A nanobody against a pyridine nucleotide-disulphide oxidoreductase dimerisation domain

The starting design is a nanobody that sits, mainly through CDR2, on the dimerisation domain-containing protein of a bacterial pyridine nucleotide-disulphide oxidoreductase. Structures and outcomes are all computed, so every statement about binding is a prediction from a modeled interface.

Target: MAYTGLNEVEARRAGFHPVSGFVTVQSRATAYPGASPIHIRLVADRPTGRLLGAQMVGKEGAVGRTNVVAACLHRPTPLEELALMDLCYAPPFSPSWDPLHIAAQECLKKF

Starting design: EVQLVESGGGVVQPGGSLRLSCVASRILVRNHDMAWYRQTPGNQRDWLATIFSSGRLSYADSVKGRFTVSRDNAKNTVYLQMNSLRPEDTALYYCRDINDDYWGQGTLVTVSS

The predicted pose of the binder on its target:
Amino acid sequence: MAYTGLNEVEARRAGFHPVSGFVTVQSRATAYPGASPIHIRLVADRPTGRLLGAQMVGKEGAVGRTNVVAACLHRPTPLEELALMDLCYAPPFSPSWDPLHIAAQECLKKF
Amino acid sequence: EVQLVESGGGVVQPGGSLRLSCVASRILVRNHDMAWYRQTPGNQRDWLATIFSSGRLSYADSVKGRFTVSRDNAKNTVYLQMNSLRPEDTALYYCRDINDDYWGQGTLVTVSS
């Protein structure tokens, strides 16, 4: 399991109003060898829309994607920005829709 | 520096309605995430609603269905339409620019029979 920032319990204790989005998607395009499930939870603050944290599990790509969130947490980052962020696209290593984009969109539905 | 001026508060009977306004200067509300909060004496400010620059809306469960946040970009103004008001809604209401973490002075709403 890779994680960064706050989970829902930690976010509530810190005075935020957390909401979570959870997805299970493929780590890379299914046409390429080595695709495997990646489970992503994003945590955001309902009043401000800011990203608060992430927890991820998968055979591949979980640590790297967690580091994208960790980089975003160095300053206030809107969840909507992550949903549209221009991330590196390389088909052997990612689908055309990045799992982080899908997770961010699922989290935004919970607002 | 950002300036936010709330208005539209007043005294209203239970079941009544009010529309609060927040006029912004030195920012464009269309480019900022704008929110409404309220505060009763001795308590922290409670979040009520946010209108994001994207147009997405978010509401606290306590007011969902009764309150509506909106904006008029031409007037650089954010609104809070409050319907079905209850005595528990009595508070000082604040507008907040989330991007700059700036608050207005507040407008008082009193709901009493």

Numbering is sequential along each chain, with no antibody scheme. The binder wraps around the target's Arg46–Pro47–Thr48 loop. Its Trp47 lies against Arg46 and Pro47, Thr50 hydrogen-bonds to the Pro47 backbone, and the Tyr59 backbone bonds to Arg46. That arginine also pairs with the binder's Asp61, with Lys64 close by.

The binder's Phe52 covers target Thr48, Gly49 and Phe111, and Ser58 also touches Phe111. Ser54 and Arg56 hold the target's helical Glu80, with Arg56 resting on Leu108. In CDR3, Ile98 packs against target Thr48 and makes a backbone hydrogen bond to Arg50.

With R56H and R96Q, the first design's predicted engagement of the target wanes. The binder's Arg96 only grazes target Thr48, but Arg56 forms a salt bridge with Glu80, which a shorter, mostly neutral histidine is unlikely to replace. The variant has no reliable pose, so this is inference.

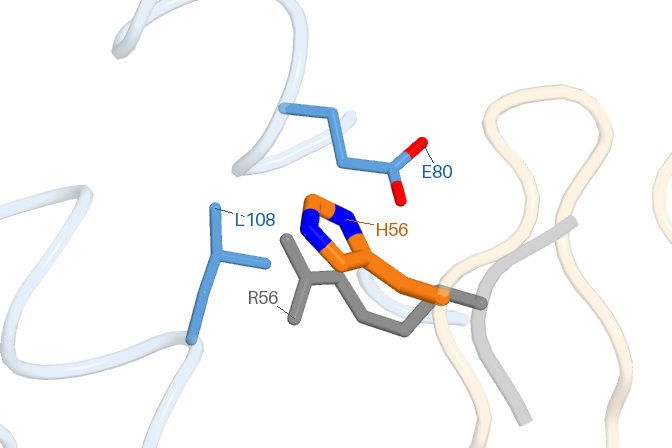
R56H beside target Glu80 and Leu108, with the old side chain gray, the new one orange and target residues blue. Throughout, dashed lines are the polar contacts of just the one model drawn; some don't hold up in repeat predictions, and the text doesn't count them.

Carrying F52Y, S54I and Y59F, the binder forms a weaker predicted interaction than the current lead, still the starting design. Isoleucine cannot keep Ser54's hydrogen bond to target Glu80, while the other swaps add or remove a ring hydroxyl. The placement is uncertain and the effects cannot be separated.

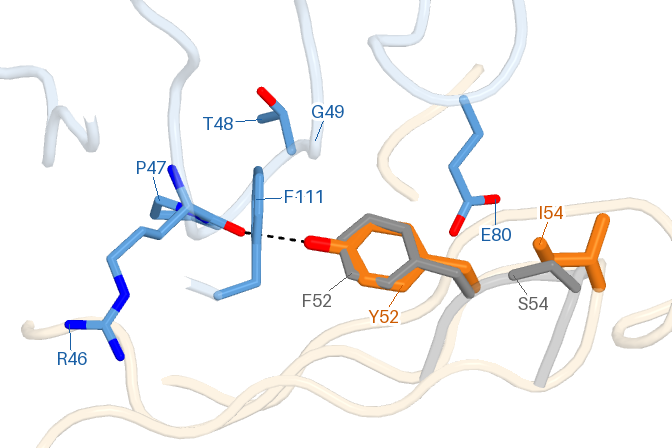
F52Y and S54I near target Gly49, Glu80 and Phe111.

When F52T and S58K are introduced, predicted binding declines sharply, and no convincing pose emerges. Threonine probably cannot cover target Thr48, Gly49 and Phe111 as the ring does, and lysine brings positive charge near Arg46.

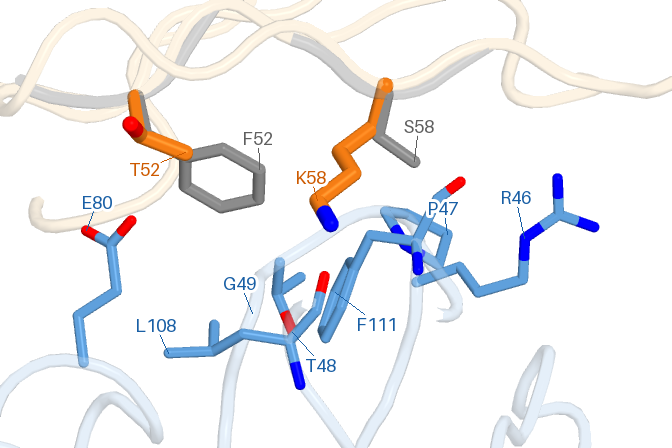
F52T and S58K overlaid on the earlier pose, near target Arg46, Gly49 and Phe111.

For R56T with S58D, modeled engagement falls steeply. Threonine gives up the salt bridge to target Glu80, and aspartate puts a charge where serine meets the hydrophobic Phe111. Either could contribute, as the new contacts are unresolved.

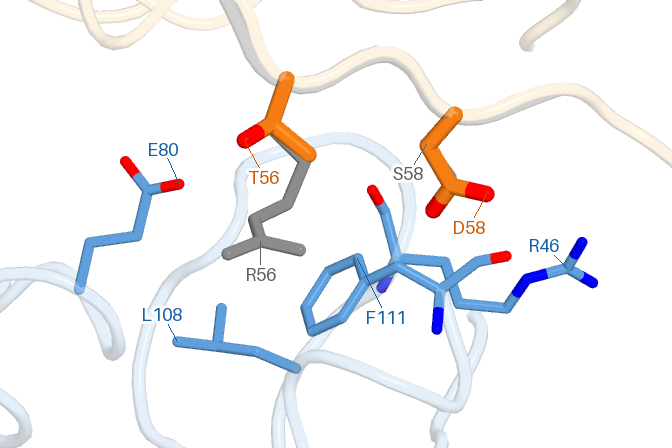
R56T and S58D overlaid on the earlier pose, near target Arg46, Glu80, Leu108 and Phe111.

Carrying R56Y and I98Y, the binder is predicted to interact far more weakly than the current lead. The ion pair with target Glu80 is again removed, and a larger, hydroxyl-tipped ring replaces the isoleucine on Thr48. Neither tyrosine can be placed with confidence.

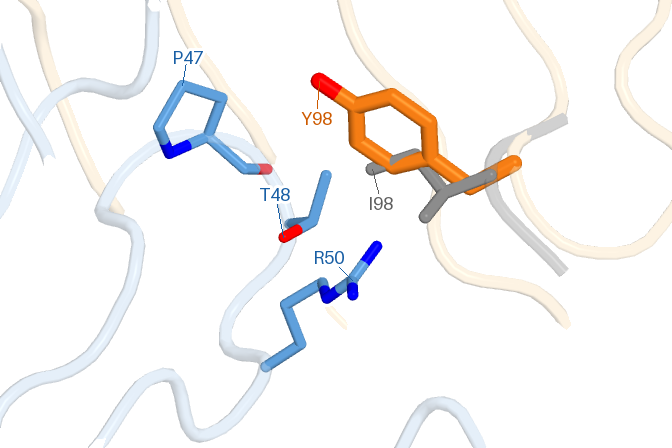
I98Y beside target Pro47, Thr48 and Arg50.

When Y59F and I98A go in, expected binding drops heavily, leaving the pose in doubt. The binder's Tyr59 bonds to target Arg46 through its backbone, which phenylalanine could also do. Alanine, however, removes most of the side chain lying on Thr48, a plausible cost.

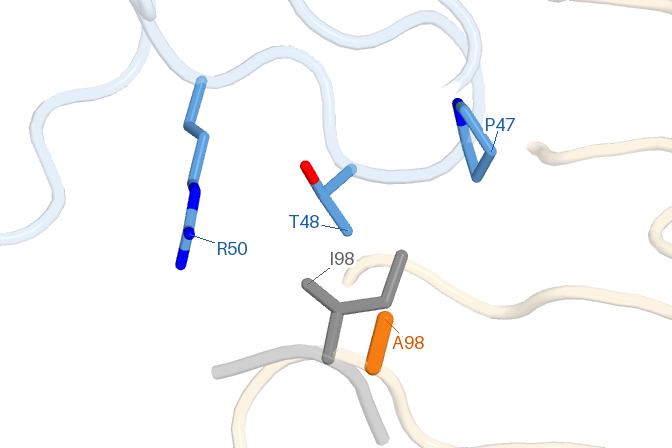
I98A beside target Pro47, Thr48 and Arg50.

Predicted engagement by the D33E, F52L design is greatly reduced. The binder's Asp33 just brushes target Thr48, and glutamate may carry its charge closer to Glu80. Leucine stays hydrophobic but lacks a flat face for Gly49 and Phe111. There is no dependable pose to confirm either idea.

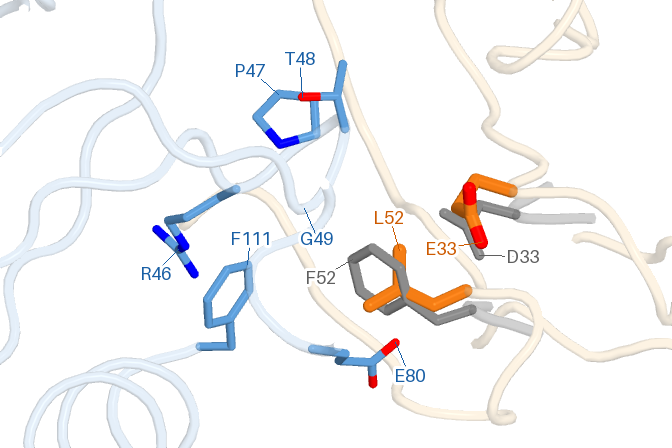
D33E and F52L near target Thr48, Gly49, Glu80 and Phe111.

With T50E and F52Q, the computed interaction is much weaker than the current lead's, and the binder finds no settled position. Glutamate likely fits poorly where a short hydroxyl side chain bonds to the target's Pro47 backbone, and glutamine sacrifices the aromatic packing next door.

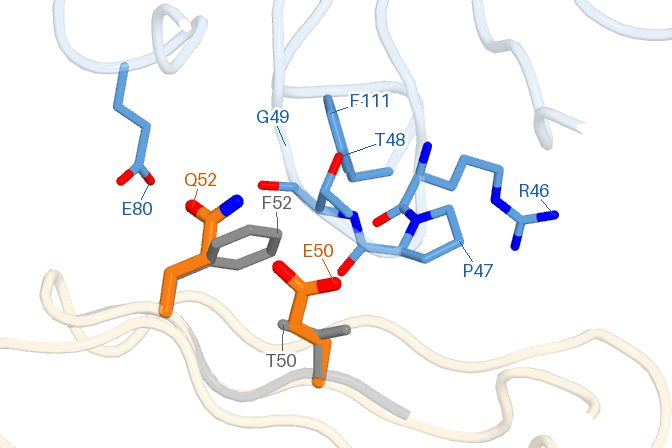
T50E and F52Q overlaid on the earlier pose, near target Pro47, Gly49 and Phe111.

When S54D, S58L and R96Y are combined, predicted binding declines a long way. Aspartate sets like charges together where serine bonds to target Glu80, while leucine and tyrosine add bulk near Phe111 and Thr48. Repulsion is a reasonable suspect, though the docking is too uncertain to say.

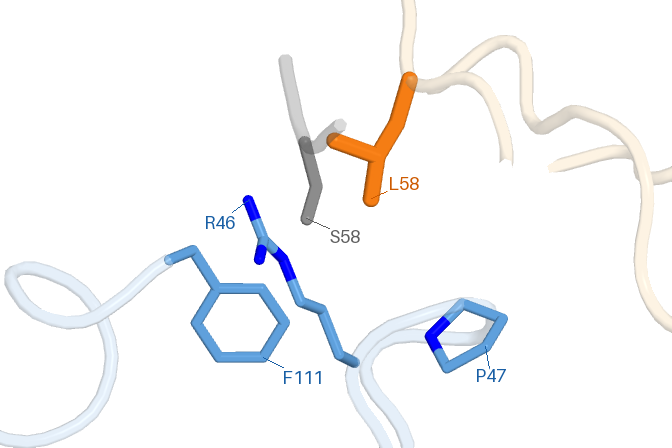
S58L beside target Arg46, Pro47 and Phe111.

With L28P and F52Y, predicted engagement intensifies, and this design becomes the current lead. Tyr52 keeps the packing on target Gly49 and Phe111 and gains a hydrogen bond to the Arg46 backbone, although its packing on Thr48 and that of Ser58 on Phe111 fade. Binder position 28 makes no steady contact as either residue. The new bond is the visible explanation, but proline could help indirectly. The second design also had F52Y, so its setback probably involved the accompanying swaps.

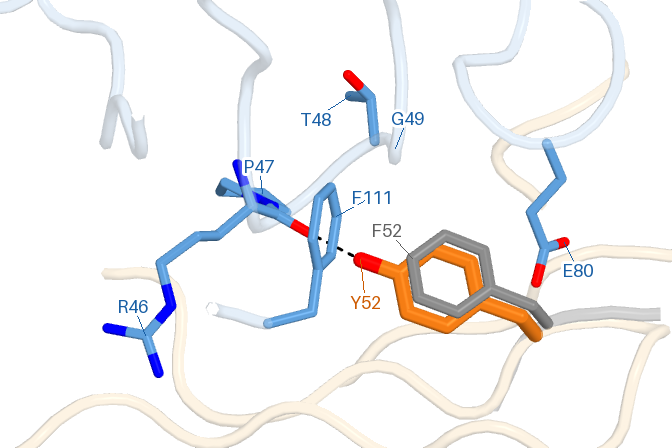
F52Y among target Arg46, Thr48, Gly49 and Phe111.

Carrying S54D and S58G, the binder has a far weaker modeled interaction than the new lead. Aspartate again confronts target Glu80. Ser58 now only skims Arg46 and Phe111, but glycine could loosen CDR2. No trustworthy pose distinguishes these possibilities.

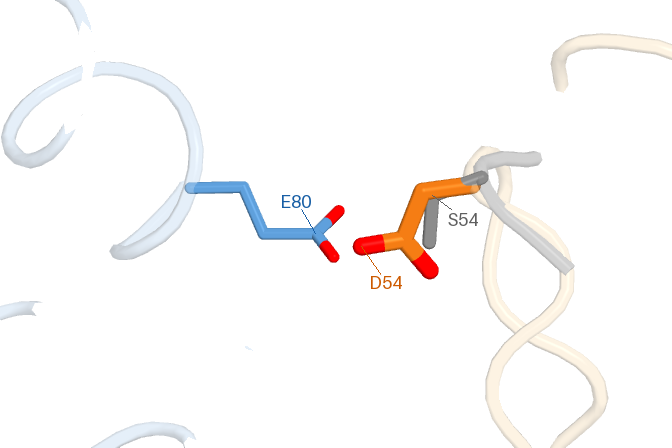
S54D overlaid on the earlier pose, beside target Glu80.

When Y52D and I98A are introduced, predicted binding falls sharply and the placement becomes unreliable. Both shrink side chains that lie on the target, probably leaving Gly49, Phe111 and Thr48 poorly covered. Aspartate is also unlikely to reach the Arg46 backbone as tyrosine does.

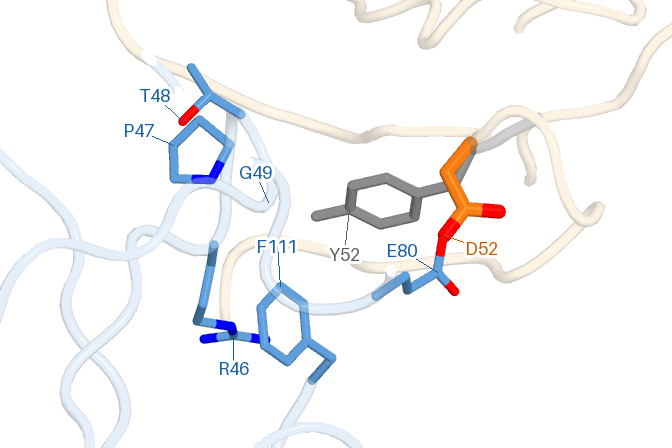
Y52D overlaid on the earlier pose, near target Arg46, Gly49 and Phe111.

Expected engagement by the R56F, R96Q design wanes considerably. Phenylalanine might suit target Leu108, but it cannot pair with Glu80, and glutamine removes a charge near Thr48. Without a credible pose, the cause stays open.

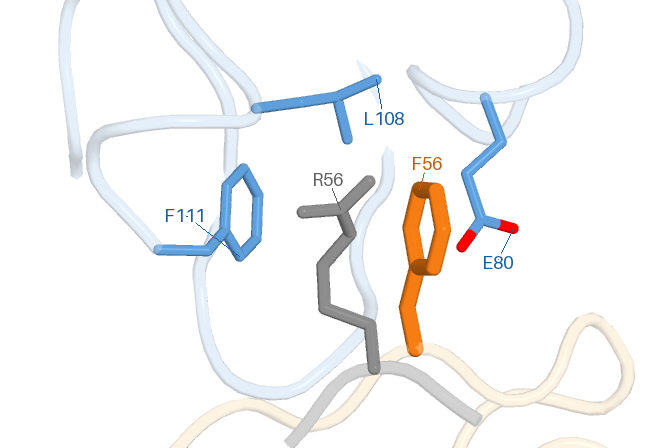
R56F near target Glu80, Leu108 and Phe111.

Carrying D33N, I98F and N99P, the binder forms a stronger predicted interaction and takes over as the current lead. Asn33 packs on target Thr48 and hydrogen-bonds to its backbone and to Glu80, plausibly because an amide can donate where a carboxylate cannot. Phe98 loses the backbone bond to Arg50 but spreads over Thr48, Arg50, Pro76, Thr77 and Pro78. Pro99 reaches Pro78, where asparagine had no lasting contact.

The credit belongs to the group, and the interface shifts around it. The binder's Thr50 now packs on target Pro47, Trp47 loses a contact with His17, and both Ser54 and Arg56 let go of Glu80.

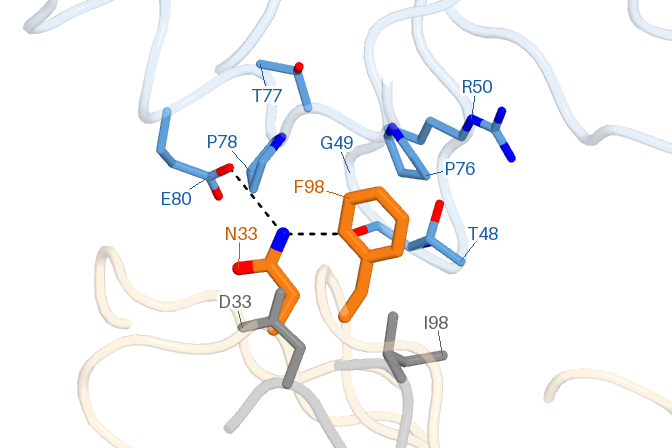
D33N and I98F near target Thr48, Arg50, Pro76, Pro78 and Glu80.

When T50V, R56E and P99K are added, computed binding declines steeply, with no secure pose. Valine lacks the hydroxyl for the target's Pro47 backbone. Glutamate puts negative charge by Leu108, not far from Glu80, and flexible lysine replaces the ring lying on Pro78. Any of these could hurt.

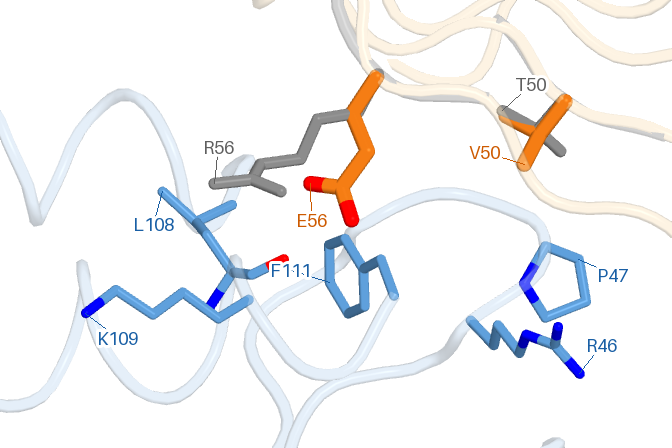
T50V and R56E overlaid on the earlier pose, near target Pro47, Leu108 and Lys109.

With T50Y and F98Y, predicted engagement drops markedly. Tyrosine may be too large for threonine's place against target Pro47, and an extra hydroxyl at binder position 98 may not suit the patch from Thr48 to Pro78. The modeling resolves neither contact.

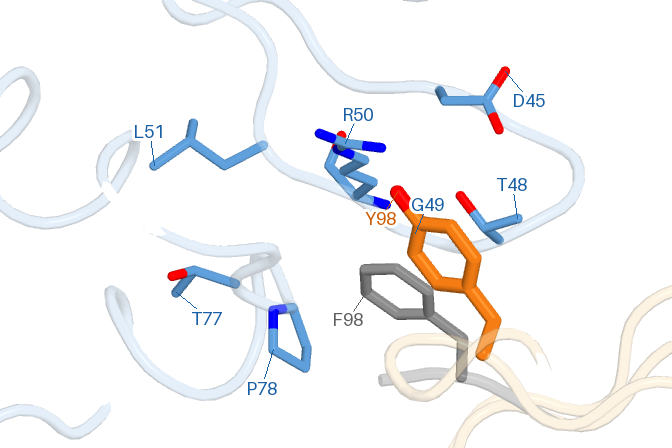
F98Y overlaid on the earlier pose, near target Thr48, Arg50, Thr77 and Pro78.

Carrying S53M and R56I, the binder makes a stronger modeled interaction and becomes the current lead. Ser53 hardly reaches target Glu80, whereas methionine packs against both Glu80 and Pro78. Ile56 keeps the contact with Leu108, while Thr50 loses its packing on Pro47. Arginine had already released Glu80, which may be why it can now be replaced, though neither swap is tested alone.

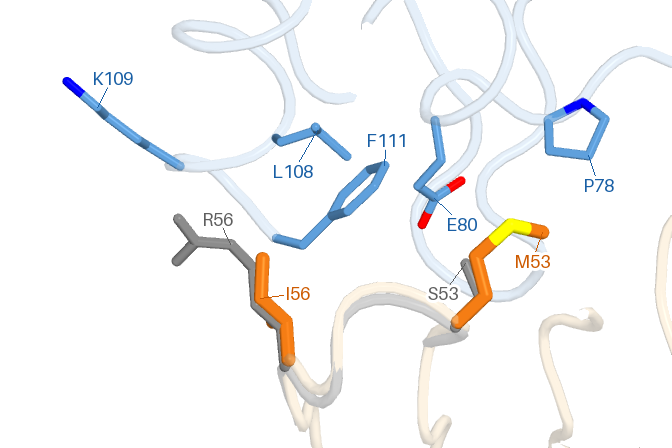
S53M and R56I near target Pro78, Glu80 and Leu108.

When Y59V and P99T are introduced, predicted binding declines. Val59 loses the backbone bond to target Arg46, and Thr99 touches Pro76 instead of Pro78. The binder's Ile56 leaves Leu108, and Phe98 slips off Arg50 and Thr77. Thr50 regains its packing on Pro47 and Asp100 pairs with target Arg50, but Arg96 also approaches that positive charge. The gains apparently do not cover the losses.

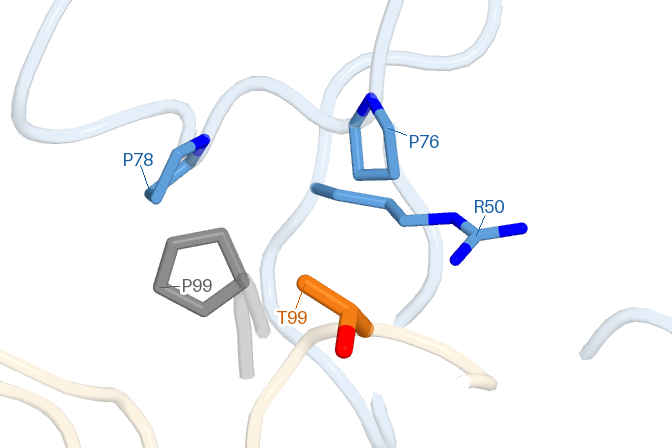
P99T near target Arg50, Pro76 and Pro78.

The best design overall carries L28P, D33N, F52Y, S53M, R56I, I98F and N99P. It is predicted to bind far better than the start, with a confidently modeled interface in which Ser58 also hydrogen-bonds to target Arg46.

Final design: EVQLVESGGGVVQPGGSLRLSCVASRIPVRNHNMAWYRQTPGNQRDWLATIYMSGILSYADSVKGRFTVSRDNAKNTVYLQMNSLRPEDTALYYCRDFPDDYWGQGTLVTVSS

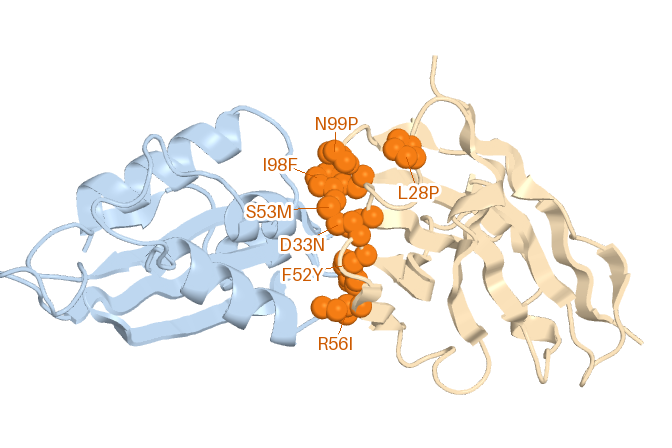
The final complex, with the target pale blue, the binder pale orange and side chains that differ from the start as orange spheres.

For this target, the predictions favor hydrogen bonds to the Arg46–Thr48 loop with hydrophobic packing on either side. On the binder, that means Trp47 against the loop, small hydroxyl side chains at 50 and 58, a preserved backbone bond from Tyr59, and a tyrosine at 52 that bonds to the loop while covering target Gly49 and Phe111. A neutral amide at binder position 33 links target Thr48 to Glu80. Phe98, Pro99 and Met53 cover the surface around target Pro78, and Ile56 suits Leu108 once Asn33 holds Glu80.

The predictions disfavor designs with a nonaromatic residue at binder position 52, alanine or tyrosine at 98, replacements for Thr50 or Ser58, or acidic side chains facing target Glu80. Since the swaps always came in groups, these preferences are inferences about combinations.